The starting design was a 90-residue minibinder directed at a GreA/GreB family elongation factor from Chitinophaga. Nothing was tested experimentally, and all structures and binding effects described here are model predictions.

Target sequence: MNITQKSQPIIHQDDHAIILTYLGTEATDPLKTKLEQAKIVPQDEFPRDVVRLHSRVVVRDKMARMNFTYHMALPGSNQSVVAPIGMAILGLQKGEEVRLQERNGKKYYIVMEVSNPTS

Starting design: SAEDELREKSSAFLDYLASQTDDPAEYERAVRAVDAYLKEAERKGLRVSDFYDFLGRLVKGRRLRQGGHWYLMSFTRRGDDVSYSTNRLN

A model of the two together, with the target as the first chain:
Amino acid sequence: MNITQKSQPIIHQDDHAIILTYLGTEATDPLKTKLEQAKIVPQDEFPRDVVRLHSRVVVRDKMARMNFTYHMALPGSNQSVVAPIGMAILGLQKGEEVRLQERNGKKYYIVMEVSNPTS
Amino acid sequence: SAEDELREKSSAFLDYLASQTDDPAEYERAVRAVDAYLKEAERKGLRVSDFYDFLGRLVKGRRLRQGGHWYLMSFTRRGDDVSYSTNRLN
Repeated sequence: MNITQKSQPIIHQDDHAIILTYLGTEATDPLKTKLEQAKIVPQDEFPRDVVRLHSRVVVRDKMARMNFTYHMALPGSNQSVVAPIGMAILGLQKGEEVRLQERNGKKYYIVMEVSNPTS
Repeated sequence: SAEDELREKSSAFLDYLASQTDDPAEYERAVRAVDAYLKEAERKGLRVSDFYDFLGRLVKGRRLRQGGHWYLMSFTRRGDDVSYSTNRLN
């Protein structure tokens, strides 16, 4: 599974630490690759319209022409940050697109809205 | 075709639901309902608008469990643009 996006992902430094701890002995190649390619920034440099953990994100599935509100939750029994759509949109800014290439097809998402806590 | 469009939209919905709930019984119930609907659509030639009505009924008032929190599902439709969202309750 490959994730293709135009811009370098921007990852909050606290999120980076949390995600690495969670992935510890298990890692998916796409999420690990995204973390390795990302610009890791502290809170005072993190843009308010970039997807991070706990973001409320409106995502458009371009092929299905449907919008979904995605909540970027920490992993639990549902590992949403490691789910394909969660991995694809993490670190993206409002208006950015991402292609997720799977075994038998491609998914195209655009980040329509991002709501982050605090500012 | 309408059948291809229905399969694409149902796949997107099920992928979304899988990302939003940690209750496997809830996900399996949705999969069965969608599969049954798609089989009926093949026999009767149902339209995409009928599928949207079906999805709206499937999610109306439904709550999802994720990450220790409850979320209320909602569905809105504006012409051919449809939105599924969840809102945290606690």

The binder met the target mainly through helix 1 and strand 3. Strand 3 ran alongside a target strand, with binder V82 and Y84 forming backbone hydrogen bonds to target N67 and T69. At its ends, binder D81 made a salt bridge with target R60, and binder T86 hydrogen-bonded to target H71. Helix 1 lay across target M66, F68 and Y70, while its E5 and D15 paired with target R65 and K107, respectively. Each mutant was built from the best design so far, called the working design, and compared with it.

## Mutant 1: L55P

Binder L55, in helix 3, only grazed target M66. Replacing it with proline made predicted binding much weaker, and no reliable complex emerged. So marginal a contact hardly explained the loss. More likely, proline disturbed the helix, since it lacks the amide hydrogen needed for helical hydrogen bonding.

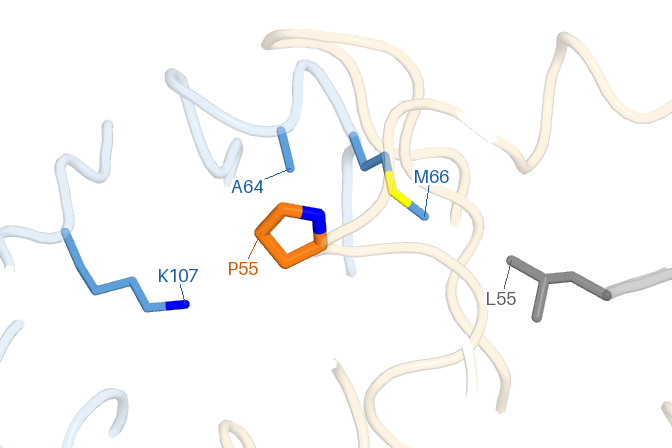
L55P overlaid on the earlier pose with target A64, M66 and K107, showing the old side chain in gray, the new one in orange and target residues in blue. The close-ups each come from a single predicted structure, whose polar contacts are dashed; the text goes by what most predictions agree on, which may be fewer bonds.

## Mutant 2: Q20E+L55A

In helix 1, binder Q20 rested against target Y70, while binder L55 lay at the edge of target M66. The pair of substitutions was strongly disfavored by the calculation, which could not place the binder with confidence. A new charge beside an aromatic ring or the loss of leucine bulk supporting the fold could have been responsible, but the effects were not separated.

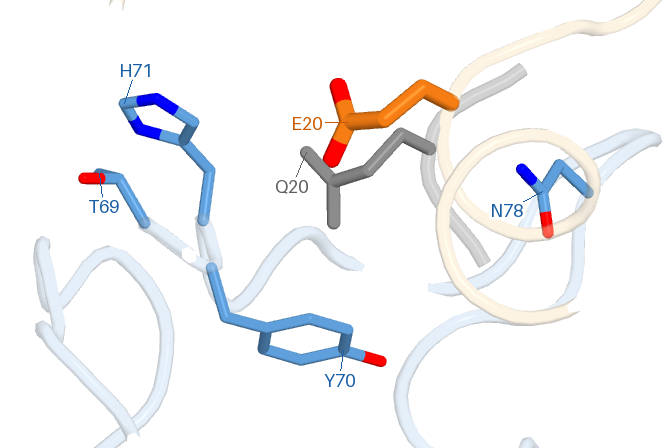
Q20E overlaid on the earlier pose, with target T69, Y70, H71 and N78.

## Mutant 3: A12L

The methyl group of binder A12, in helix 1, sat against target F68. Leucine was predicted to improve binding, and the mutant became the working design.

L12 itself only brushed target A64 and K107, but the surrounding interface changed. Binder Q20 gained hydrogen bonds to target Q79 and the T69 backbone, and binder D80 formed a salt bridge with target R65. The bonds from binder E5 to target R65 and from binder K9 to target A64 disappeared, as did the like-charge approach of that lysine to target R65. The benefit may therefore have come from the larger side chain reseating the helix.

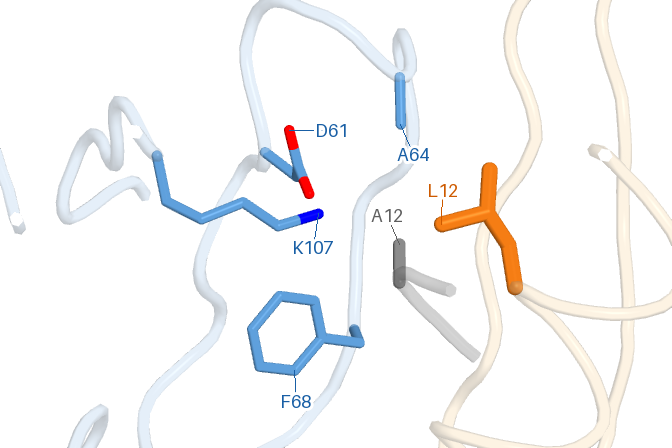
A12L with target D61, A64, F68 and K107.

## Mutant 4: A18P

In the working design, binder A18 of helix 1 made a backbone hydrogen bond to target N78. Proline here was expected to reduce affinity sharply, and the binding mode became uncertain. It probably distorted the end of the helix that presented this backbone to the target.

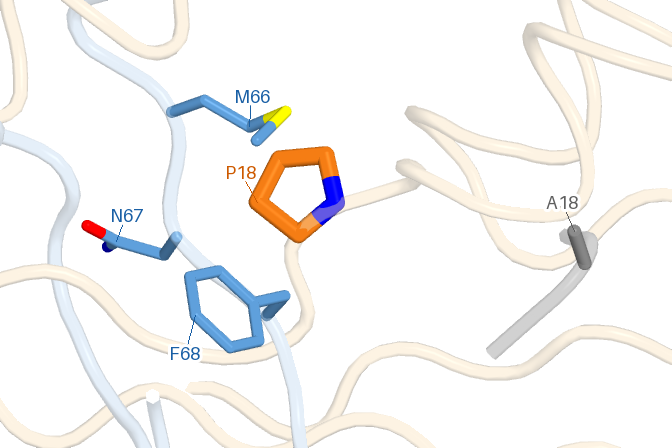
A18P overlaid on the earlier pose, with target M66, N67 and F68.

## Mutant 5: L12N

Asparagine replaced binder L12, which made light contact with target A64 and K107. Predicted binding was weaker. N12 kept the same light contacts, while a hydrogen bond between binder S85 and target R56 was lost. The local contacts did not account for the decline, although a polar amide was plausibly less suited than leucine to the nonpolar surface nearby.

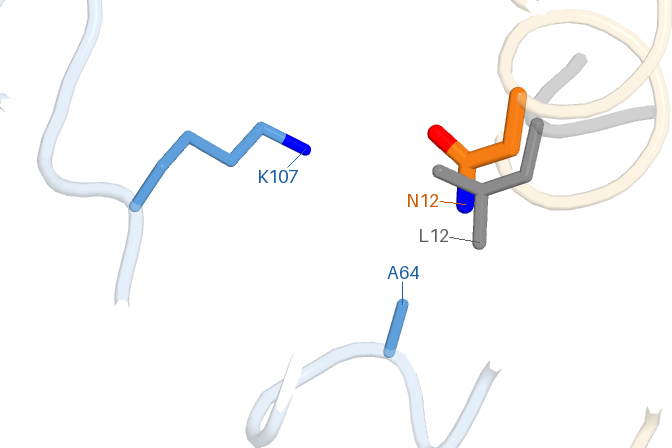
L12N with target A64 and K107.

## Mutant 6: Y16R+N87I

Binder Y16, in helix 1, lay against target F68 and hydrogen-bonded to the target T69 backbone. Binder N87, in strand 3, hydrogen-bonded to target R56. Together, the substitutions were predicted to be highly deleterious, leaving no trustworthy docking arrangement. Arginine traded an aromatic ring for a flexible cation, and isoleucine removed a hydrogen-bonding side chain, so either could have contributed.

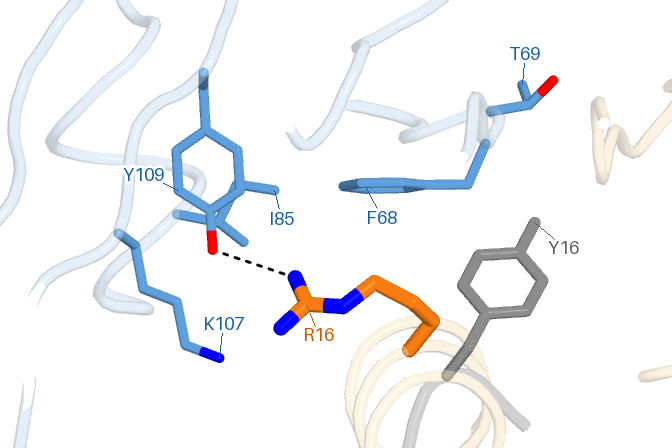
Y16R with target F68, T69, I85, K107 and Y109.

## Mutant 7: V82A

Binder V82, in strand 3, paired through its backbone with target R65 and N67 and set its side chain against target M66. Shortening it to alanine was predicted to impair binding severely.

The backbone pairing survived, but the side-chain contact did not. Binder L12 and Y84 picked up contacts with target M66 and F68, respectively, while hydrogen bonds from binder Q20, S85 and T86 were lost. Backbone pairing alone appeared insufficient, and valine probably supplied both a close nonpolar fit and a preference for strand geometry.

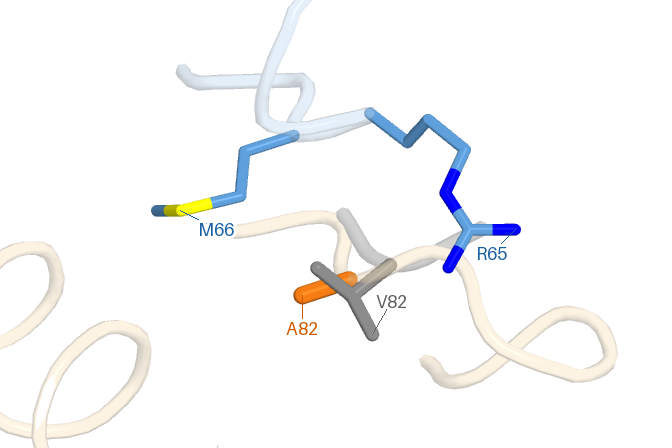
V82A with target R65 and M66.

## Mutant 8: L12D

Binder L12, on the fringe of target A64 and K107, was changed to aspartate. The calculation disfavored this substitution. D12 skimmed target A64 and M66 and formed no salt bridge with target K107. Taken with the alanine and asparagine results, this suggested that the position preferred a sizeable hydrophobic side chain.

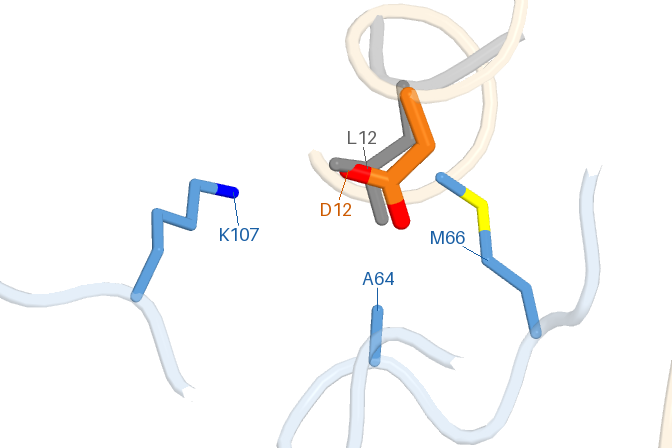
L12D with target A64, M66 and K107.

## Mutant 9: T86V

In strand 3, binder T86 made backbone hydrogen bonds to target R56, T69 and H71, and its hydroxyl also bonded to H71. With the similarly shaped valine, predicted binding was far weaker.

Of those interactions, V86 retained only the backbone bond to target H71. Binder Q20 and T21 also lost hydrogen bonds, despite added contacts from binder K9, L12 and Q20. Because valine essentially swaps the hydroxyl for a methyl, that hydroxyl probably helped secure this end of the strand.

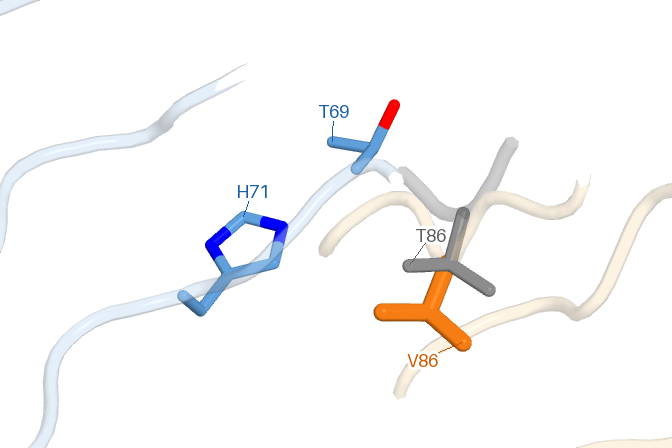
T86V with target T69 and H71.

## Mutant 10: D81G

Binder D81, in strand 3, formed salt bridges with target R60 and R65. Glycine was predicted to be very deleterious, and the model no longer settled on a complex. The substitution removed the counter-charge for these arginines and may also have loosened the strand.

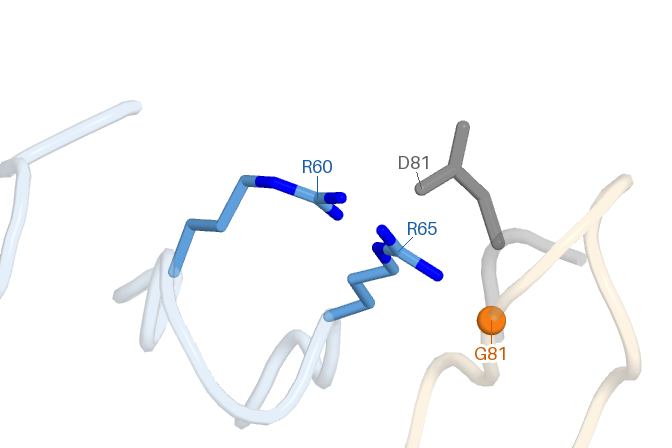
D81G with target R60 and R65.

## Mutant 11: D22S

Binder D22, in the loop after helix 1, was just within reach of target N78. Serine was expected to reduce affinity. S22 made glancing contacts with target S77, N78 and Q79. Binder Q20 exchanged its hydrogen bonds for contact with target Y70, binder Y84 met target F68, and binder S85 lost its bond to target R56. The effect may have been indirect, through the shape of the loop.

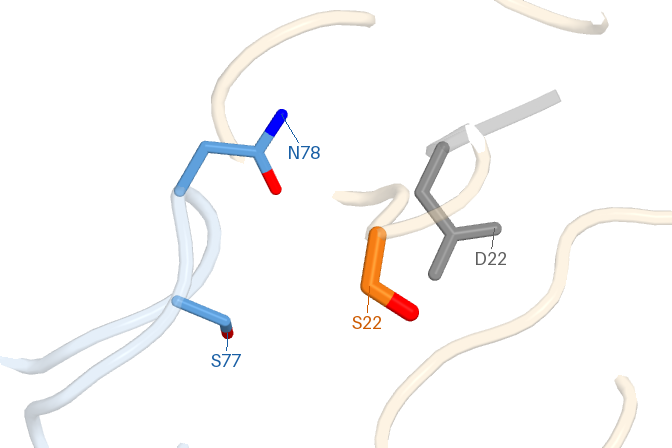
D22S with target S77 and N78.

## Mutant 12: R32K+V82F

Binder R32, in helix 2, had no persistent target contact, whereas binder V82 joined the strand pairing and leaned on target M66. This combination was predicted to impair binding greatly and yielded no dependable pose. Phenylalanine may have crowded a space suited to valine, which would fit a narrow size preference given the alanine result. A contribution from R32K could not be excluded.

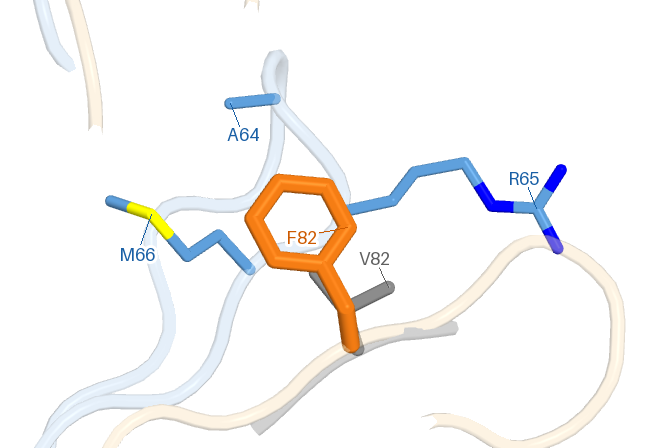
V82F with target A64, R65 and M66.

## Mutant 13: Q66K+D81E

Binder Q66, in strand 1, hydrogen-bonded to target S77, and binder D81 bridged target R60 and R65. The calculation heavily disfavored the double mutant, whose position on the target was unresolved. Glutamate preserved the charge but extended its reach, while lysine replaced a neutral amide with a cation. Neither change could be blamed individually.

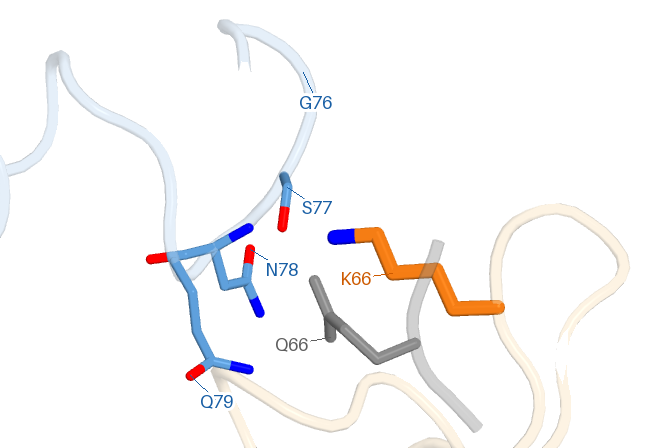
Q66K overlaid on the earlier pose, with target G76, S77, N78 and Q79.

## Mutant 14: D81Q

Glutamine alone was substituted for binder D81, the partner of target R60 and R65. Affinity was expected to fall steeply, and no convincing complex was obtained. A neutral amide can hydrogen-bond but cannot form a salt bridge. The variants at this position were consistent with a need for negative charge, possibly on a short side chain.

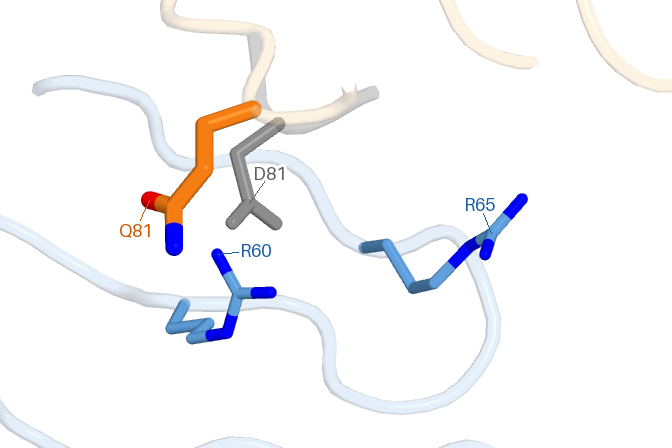
D81Q with target R60 and R65.

## Mutant 15: T86Y

Tyrosine replaced binder T86, which hydrogen-bonded to target R56, T69 and H71. Predicted binding was much weaker, with the binder's placement left in doubt. Tyrosine carries its hydroxyl at the far end of a bulky ring. Alongside T86V, the result suggested that this site preferred a compact side chain with a hydroxyl near the backbone.

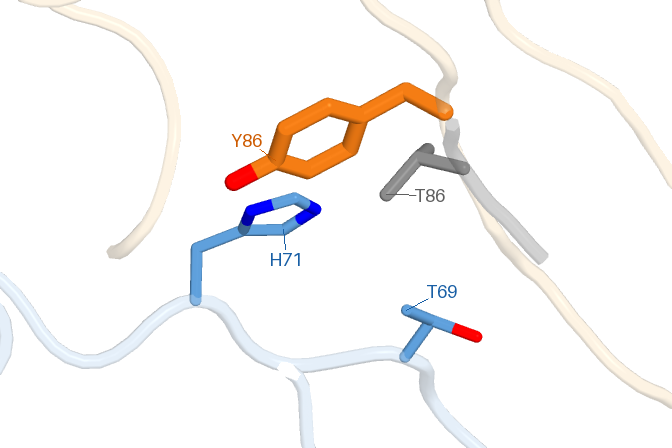
T86Y with target T69 and H71.

## Mutant 16: Y84F

Binder Y84, in strand 3, contacted target M66 and paired through its backbone with target N67 and T69. Removing its hydroxyl was predicted to be beneficial, so Y84F joined A12L in the working design.

F84 preserved the pairing and lay against both target M66 and F68. Binder K9 and L12 also settled onto target M66, and K9 regained its bond to the target A64 backbone. A few contacts were lost, including those of binder Y71 with target H71 and binder Q20 with the target T69 backbone. A wholly nonpolar ring probably fitted the methionine and phenylalanine patch better.

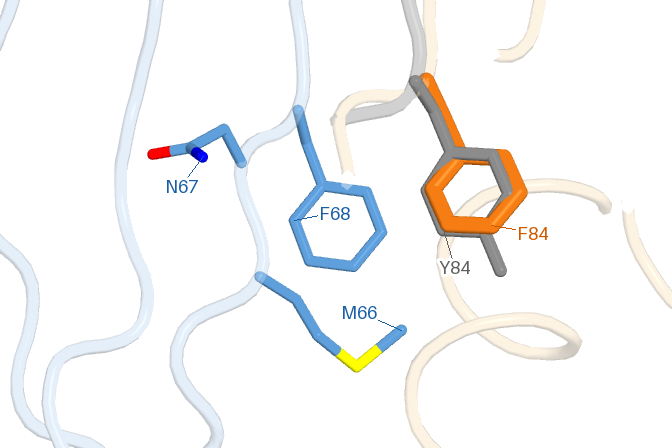
Y84F with target M66, N67 and F68.

## Mutant 17: E8L+K9R

By this stage, binder E8 in helix 1 had no consistent target contact. Its neighbor K9 touched target M66 and hydrogen-bonded to the target A64 backbone. The substitutions together were expected to enhance affinity, and both were retained.

L8 rested on target A64, and R9 kept the lysine's interactions while also lying against that alanine. Binder L12 gained contact with target F68 and Y109. Binder S83 and T86 lost hydrogen bonds to target N67 and H71, respectively, and binder D15 moved near the like-charged target E102. Broader nonpolar coverage was a plausible source of the gain, although neither substitution was examined alone.

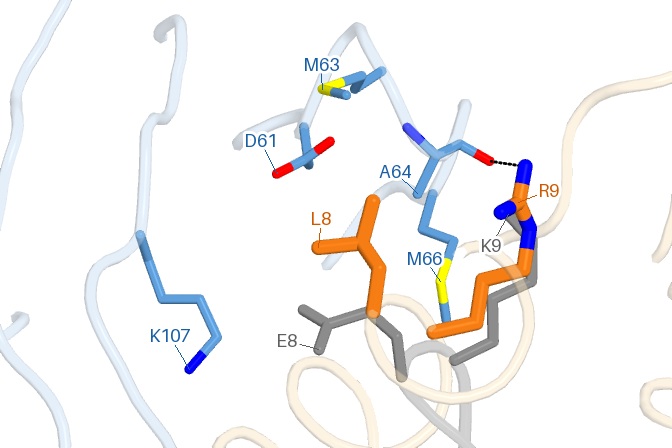
E8L+K9R with target D61, M63, A64, M66 and K107.

## The resulting design

The best design overall carried E8L+K9R+A12L+Y84F. Its predicted binding was far stronger than that of the starting design, and its interface was modelled with confidence.

Final design: SAEDELRLRSSLFLDYLASQTDDPAEYERAVRAVDAYLKEAERKGLRVSDFYDFLGRLVKGRRLRQGGHWYLMSFTRRGDDVSFSTNRLN

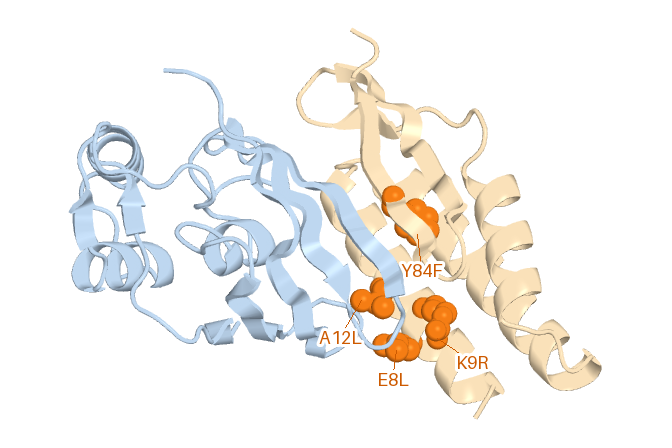
The final complex, with the target in pale blue, the binder in pale orange and side chains that differ from the start as orange spheres.

## What the predictions favored

The predictions favored a binder strand paired with the backbone of target R65, N67 and T69, beside a helix covering target A64, M66 and F68. The preferred side chains over this patch were hydrophobic: valine at binder position 82, phenylalanine at 84 and leucine at 12. Binder L8 and R9, supported only as a pair, extended the coverage. Binder Y16 supplied a ring against target F68 and Y70, although its contribution was never isolated.

Around this core, the predictions favored polar partners, most clearly aspartate at binder position 81 for target R60 and R65. Threonine at 86 and aspartate at 22 were preferred to the alternatives tried, though neither was among the final design's steady contacts. That design also paired binder D80 with target R65 and binder D15 with target K107.

The changes to avoid, according to the predictions, were prolines at binder helix positions 18 and 55, small or polar residues at 12, and loss of the charge at 81. Shrinking the valine at 82 was also disfavored, and enlarging it may have been harmful too.